Q: The target is a DUF3515 domain-containing protein from Streptomyces: MSTLVSTIASCSSSGNAVEVSPPSLDAAGIKICRSFYGALPDSLDGLRRRTVTPKSELTAAWGNPAVVLTCGIPRPEKMSDPNADAGTVEGVNWLMENSRDGSYRCTTTYRKVYVQVFLPEKRAHDVGTLMQLAKPIKKWIPSAL

The starting design is a 66-residue minibinder: MSKKITKEKLEEIKEKFKDARLFRNALLQVLEEAGDDSSDKELGKRFEKILEHFPEIKEEVEKILQ

Structure prediction before any mutation:
């Protein structure tokens, strides 16, 4: 009797969770990110949405290996480097930071909060995820220009 | 800075700094978002916001505006 209930099927389902520490953000930024979170898709460029731990309206993840979105990160130091790597995807400008393992951290520029997308090496040359995020970013993350 | 700036001047600055990718993308964004009816004063305000992101080149850019 208790063995069926105490096994807690939820323990096995949490084994697929993506661990992402949410950033610290002021109340104005949390309000922006919460609205943006509500517009995030269940499928991103064919990648299925995944559970994130701890639960937060500042973080989201898709696929395996995971594409990880964080809303409200601190300003990256490279954002002040005029020569930093950058790209434009569907009208959204991104600071692009490559790591030695071939992954990228792409951070929106010139907006009231910084949205960062981690692209694992497998996805580093695939712009489809950033393309599909462009519309919700433009709608919910105000320009700072 | 309350100075006006024309689209032509912004294009000149963009070309001079074309190898500064992040700065160039900021200028491109202002130019693409500006309609034909955007005033030089509005363009100047947006450009000043860009310069606040890049203090190390601000002095050089302001010399171009003189």

Where do they meet?

A: Every structure and binding outcome here comes from a model, and none is a measurement. The site spans the target's R75 to T88, N93 to L95, T109, Y110 and its tail, S143 to L145. The binder faces it with helices 2 and 3, the start of helix 4 and adjoining loops. Each round edits the best design so far, called the reference, which is initially the starting design.

Q: Round 1 makes R21→D and N25→L in the binder's helix 2. R21 forms a salt bridge with target D85, and N25 a backbone hydrogen bond to target N93. Do these edits weaken binding?

A: No, predicted binding looks unaffected, and the reference stays. D21 sits near the like-charged D85 but keeps the backbone bond to target P82, while L25 rests on target A86 and G87. Either the salt bridge matters little or the changes offset each other.

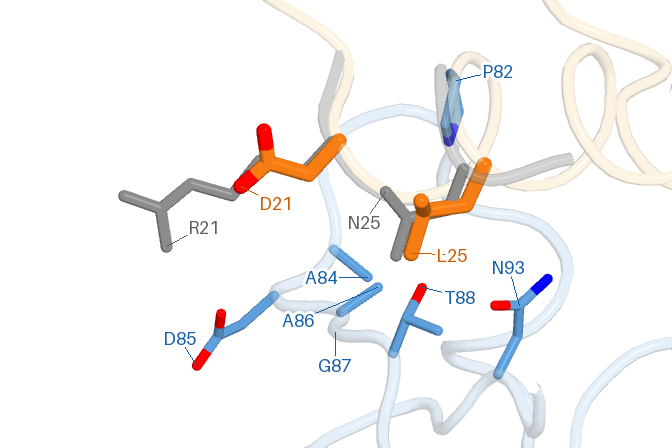
R21→D and N25→L near target P82, D85, A86 and N93, with old side chains gray, new ones orange and target residues blue. These views use one predicted model apiece and draw its polar contacts as dashes; the text counts only contacts that most of the models share.

Q: Round 2 tries F54→I in the loop after helix 3 and E56→I in helix 4. F54 lies against target S80, D81 and P82; E56 touches P82, near the like-charged D81. Gain or loss?

A: A predicted loss, so neither is kept. Both isoleucines reach only P82, and binder L22 loses backbone bonds to the target. Losing the broad aromatic ring may outweigh any relief from repulsion.

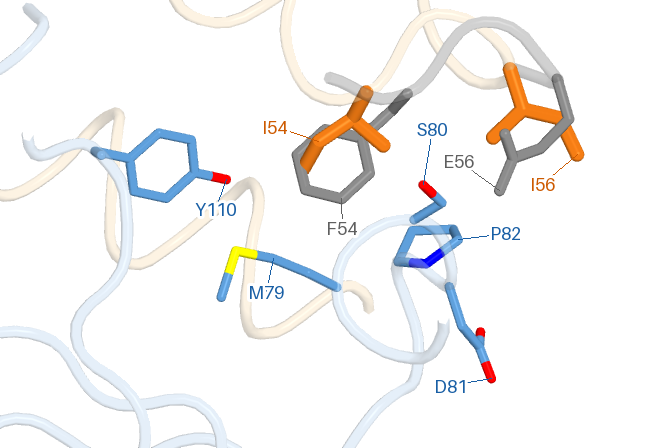
F54→I and E56→I beside target S80, D81 and P82.

Q: Round 3 pairs D19→Y, in a loop grazing target N83, with K49→I, in helix 3 against target L145. Would you expect a looser hold?

A: Yes, it loosens in the model, and the pair is dropped. Both positions keep their partners, yet binder L22 loses target A84 and binder H53 its hydrogen bond to target R75. The contacts don't reveal which edit is responsible.

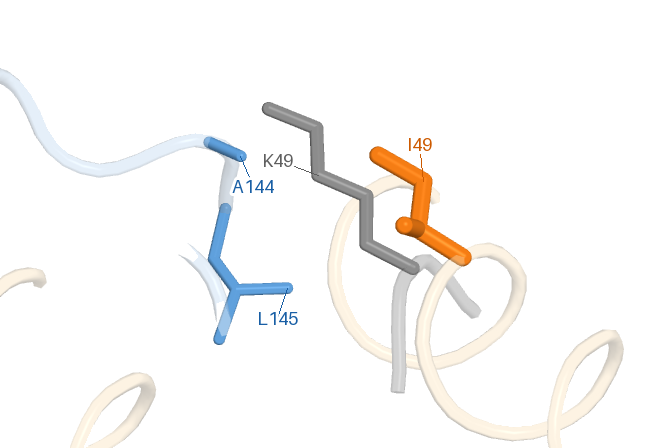
K49→I beside target A144 and L145.

Q: Round 4 makes A26→V in helix 2 and I50→N in helix 3. A26 touches target Y110, and I50 target L145. Explain whether affinity rises or falls.

A: Predicted affinity falls sharply, and the reference stands. The model finds no reliable placement for the binder. Valine might crowd Y110, or asparagine might put a polar group into nonpolar packing.

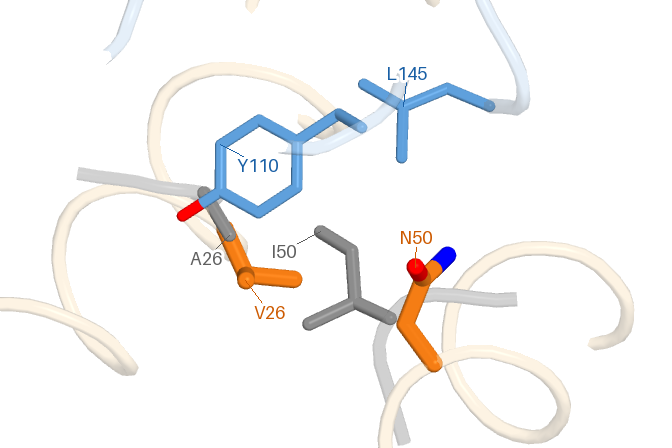
A26→V and I50→N with target Y110 and L145.

Q: Round 5 tries two loop edits, A20→F and F54→Y. A20 touches target P82, and F54 covers S80 to P82. Stronger candidate or weaker?

A: Weaker, the prediction suggests, so it is set aside. F20 still touches P82, but Y54 turns to target Y110 and hydrogen-bonds there, while binder R21 and L22 lose their backbone bonds to P82. The new bond may be poor compensation for that disturbance.

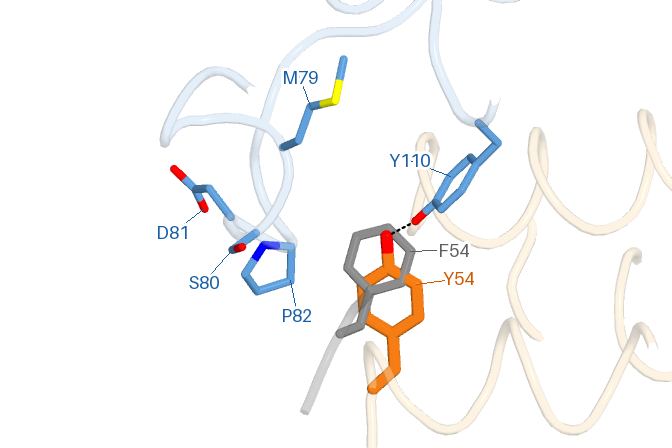
F54→Y among target S80, D81, P82 and Y110.

Q: Round 6 makes L22→Q in helix 2 and I57→A in helix 4. L22 nestles among target M79, P82, A84 and A86, and I57 touches P82. Does this weaken binding?

A: Yes, predicted binding drops greatly, and both are discarded. Q22 hydrogen-bonds to target Y110 but loses M79 and the backbone bond to A84, and A57 has no lasting contact. Both edits remove hydrophobic surface around P82, a likely cost.

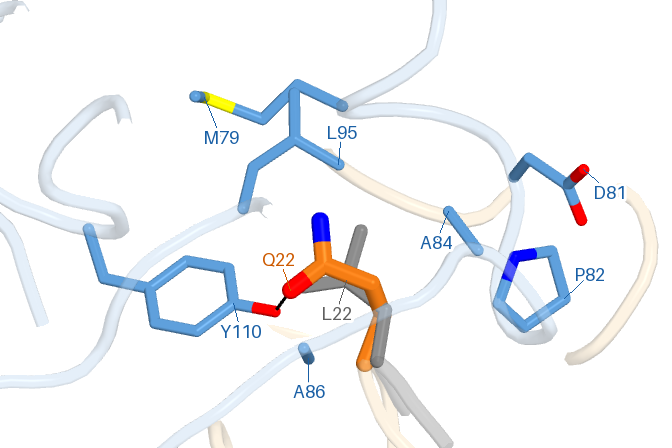
L22→Q among target M79, P82, A84 and Y110.

Q: Round 7 combines I50→W, at the contact with target L145, and E56→R, beside target D81 and P82. Is that a gain or a loss?

A: Seemingly a large loss in the model, and the reference holds. No dependable bound arrangement emerges. Arginine should suit the acidic D81, so tryptophan's bulk is a plausible culprit, though neither edit is tested alone.

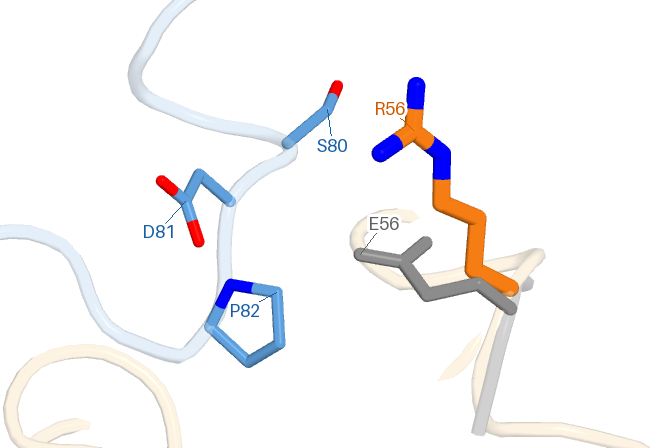
E56→R near target S80, D81 and P82.

Q: Round 8 makes L22→I, in the hollow by target P82, and Q29→H. Q29, in helix 2, hydrogen-bonds to target N93 and touches L145. Would the hold loosen?

A: Yes, the computed hold loosens greatly, so neither survives. The binder's position is too uncertain to read contacts. Isoleucine branches nearer the backbone than leucine and may fit badly, but histidine could also be responsible.

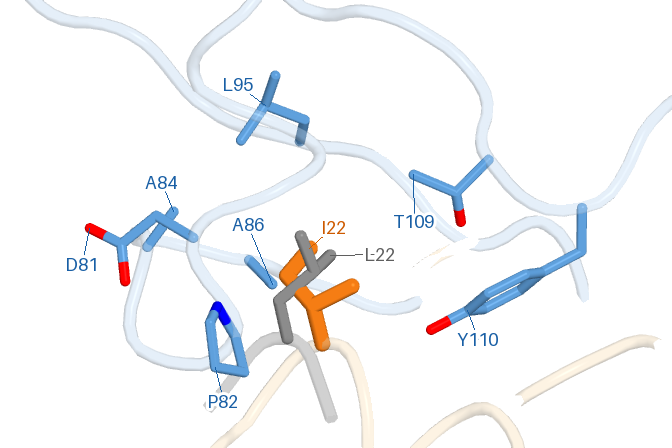
L22→I near target P82, A84, A86 and L95.

Q: Round 9 tries Q29→I and K49→I. Both old residues touch target L145, and Q29 also bonds to N93. What happens to affinity?

A: The variant loses predicted affinity and is dropped. I49 touches target A144 and L145, while I29 merely leans on N93. Giving up glutamine's reach and polar tip may be the cost.

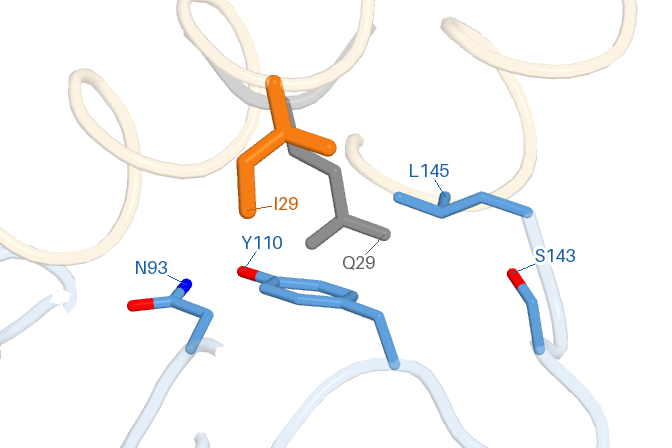
Q29→I near target N93, Y110 and L145.

Q: Round 10 makes L22→V, against target M79, P82, A84 and A86, and N25→F, at the backbone bond to target N93. Is this candidate stronger or weaker?

A: Much weaker, by prediction, and the reference remains. F25 spreads over target A86, G87 and N93. V22 touches Y110 but loses M79 and A86, and binder F23 comes off P82. Valine may be too short to fill leucine's place.

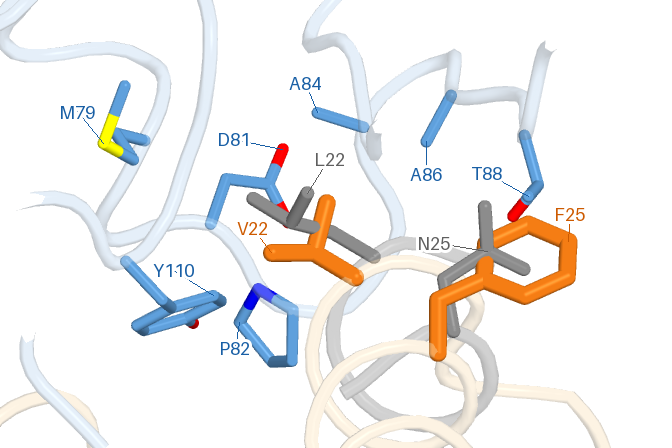
L22→V and N25→F near target M79, P82, A84 and A86.

Q: Round 11 edits the same residues, with L22→T by target P82 and N25→H by target N93. Is binding weakened?

A: Yes, severely in the prediction, so both go. The model cannot settle on a complex. Small, polar threonine probably suits the hollow poorly, although histidine's share is unknown.

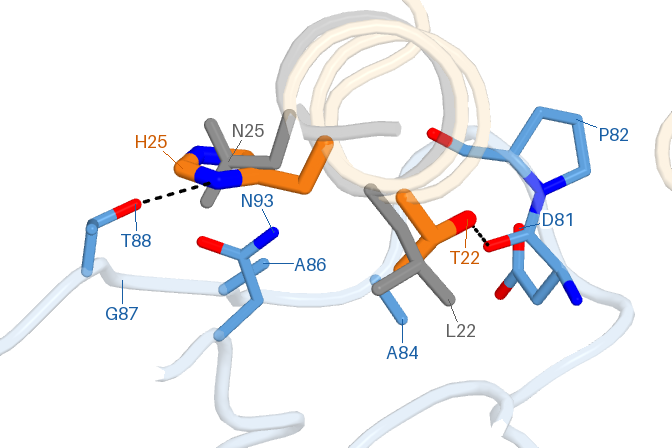
L22→T and N25→H near target P82, A84, A86 and N93.

Q: Round 12 makes I50→V and H53→D in helix 3. I50 touches target L145; H53 hydrogen-bonds to target R75 and rests on Y110. Gain or loss?

A: A large predicted gain, and this becomes the reference. D53 forms a salt bridge with R75 and a hydrogen bond to Y110, and V50 now touches Y110. Binder N25 gains side-chain bonds to target T88 and N93, while Q29 releases N93. Charge pairing is a likely reason, though the smaller valine may also let the helix sit closer.

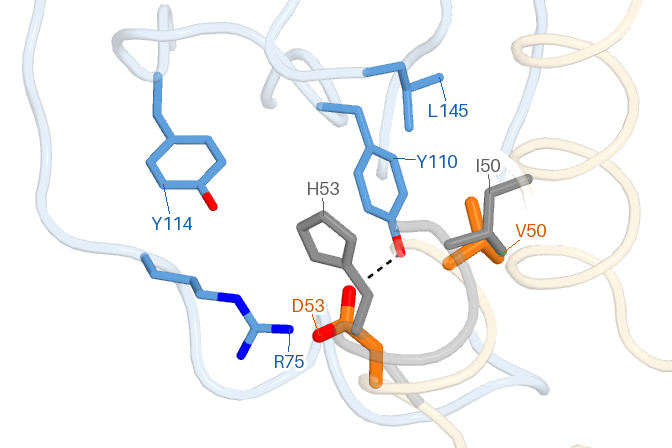
H53→D and I50→V with target R75, Y110 and L145.

Q: Round 13 pairs S38→T, in a loop without steady target contact, with K49→I. In this reference, K49 touches target L145 and bonds to the backbone of A144. Would you expect the hold to loosen?

A: No, the modelled hold tightens, and both edits join the reference. T38 stays off the target, while I49 lies against Y110 and L145, probably extending the nonpolar patch. I49 does not reach Y110 in rounds 3 and 9, so its value may depend on its neighbours, though different accompanying edits cloud the comparison.

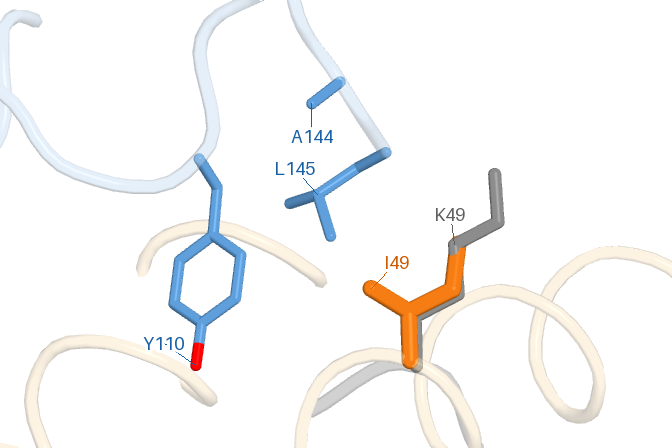
K49→I with target Y110, A144 and L145.

Q: Round 14 makes R21→K and G44→A. R21 now has only its backbone bond to target P82, and G44, in helix 3, has no regular target partner. Does affinity rise or fall?

A: Neither; predicted affinity is conserved, and the reference stays. K21 keeps the bond, which needs no particular side chain, and A44 adds no contact.

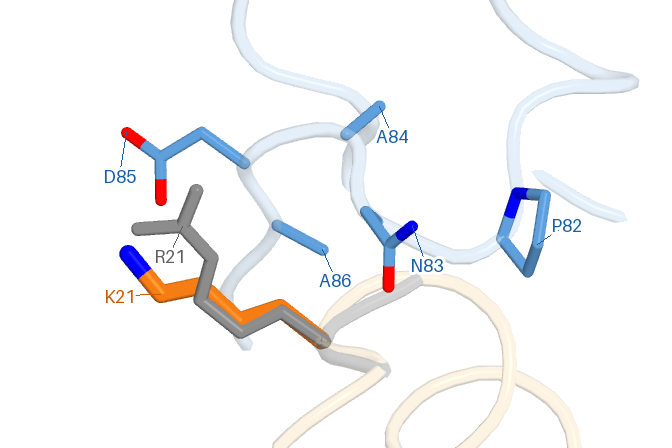
R21→K beside target P82 to A86.

Q: Round 15 joins R21→K, at the backbone bond to target P82, with K14→A, off the interface in helix 1. Stronger or weaker?

A: It seems equivalent in the model and is not adopted. The bond persists and A14 stays clear of the target, so little changes for binding.

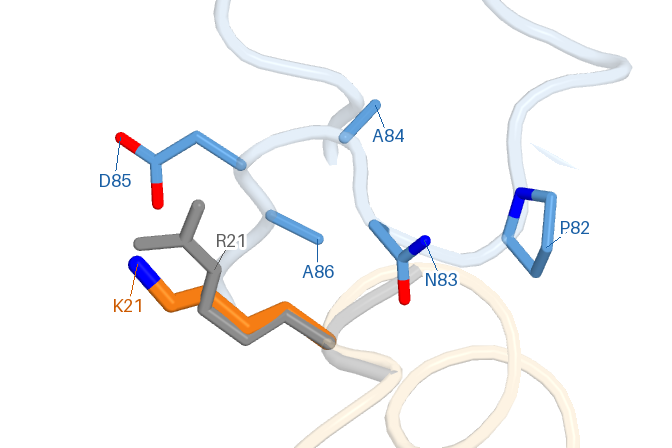
R21→K near target P82, N83 and D85.

Q: Round 16 takes R21→K, again by target P82, with K41→E in helix 3, where the lysine has no lasting target contact. Does this weaken binding?

A: No, computed binding looks unaffected, leaving the reference in place. K21 keeps its backbone bond, and E41 is presumably too remote for the reversed charge to matter.

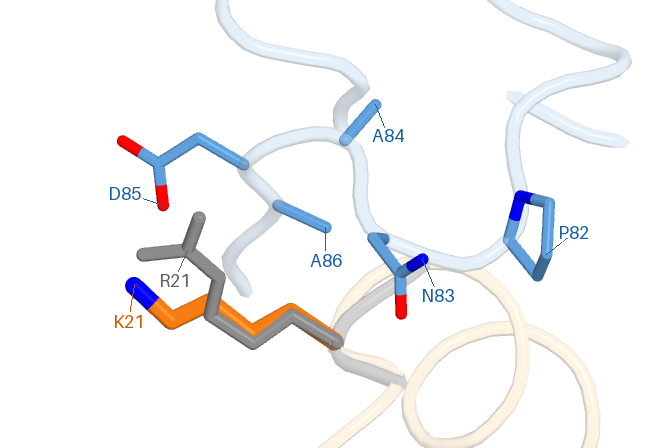
R21→K alongside target P82, A84 and D85.

Q: Round 17 makes L22→E and E33→S in helix 2. L22 now touches target L95 as well as M79, P82, A84 and A86; E33 hydrogen-bonds to target S143. Is it a gain or a loss?

A: A large predicted loss, and neither is kept. E22 retains its backbone bonds but loses M79 and L95, S33 lets go of S143, and binder Q29 loses its bonds to target T109. Burying a charge among nonpolar residues is probably costly, and the lost bonds may add to that.

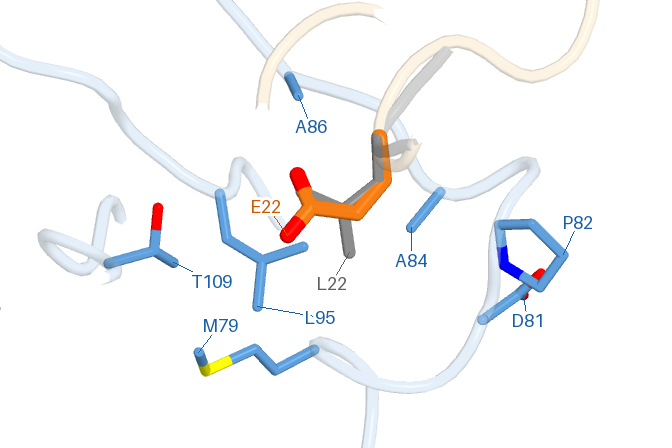
L22→E among target M79, P82, A84 and L95.

Q: Round 18 pairs D19→G, which changes the residue brushing target N83, with R21→K at the bond to target P82. Would the hold loosen?

A: No, the predicted hold is essentially unchanged, and the reference stays. G19 still skims N83 and K21 keeps its bond, suggesting neither side chain contributes much.

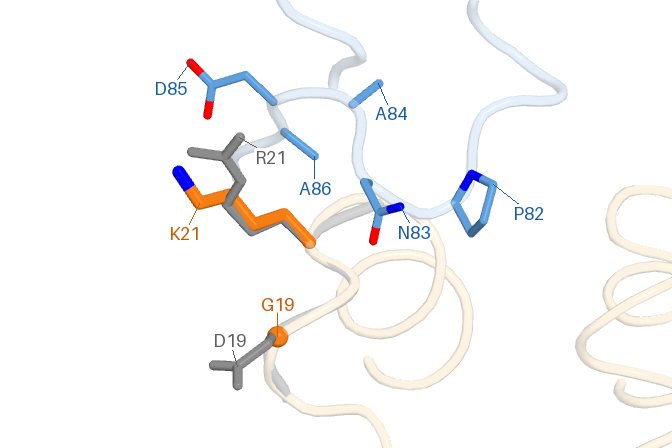
R21→K and D19→G near target P82, N83 and D85.

Q: Which design is best overall?

A: The one from round 13, carrying S38→T, K49→I, I50→V and H53→D. Its interface is confidently modelled, and it is predicted to bind far better than the start.

Its sequence is: MSKKITKEKLEEIKEKFKDARLFRNALLQVLEEAGDDTSDKELGKRFEIVLEDFPEIKEEVEKILQ

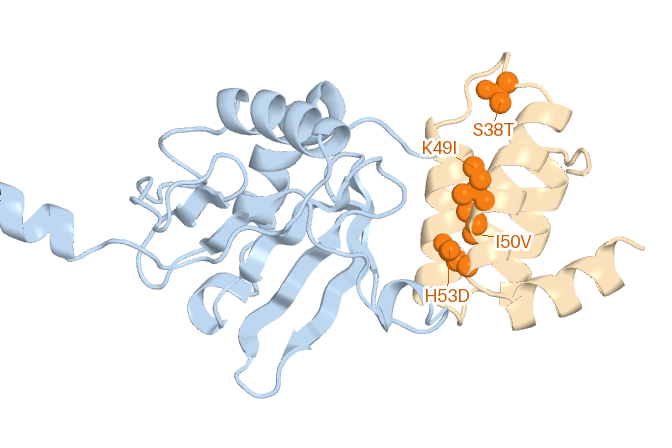
The whole final complex, with the target pale blue, the binder pale orange and side chains that differ from the start as orange spheres.

Q: What does this target want from a binder?

A: The predictions favor a nonpolar wrap around target P82, made by binder A20, L22, F23, F54 and I57 and secured by backbone bonds from positions 21 to 23. Leucine looks best suited to 22 and phenylalanine to 54: every variant replacing either fares worse, though always with another edit alongside.

They also favor aspartate at binder position 53, facing target R75 and Y110, with compact nonpolar A26, I49 and V50 against Y110. Polar N25, Q29 and E33 supply hydrogen bonds to target T88 and N93, T109, and S143 respectively.

The modelled losses argue against polar, charged or beta-branched residues at 22, and more tentatively against bulky or polar ones at 50. Binder positions 14, 21, 41 and 44 appear tolerant of the edits tried, with no predicted gain from them.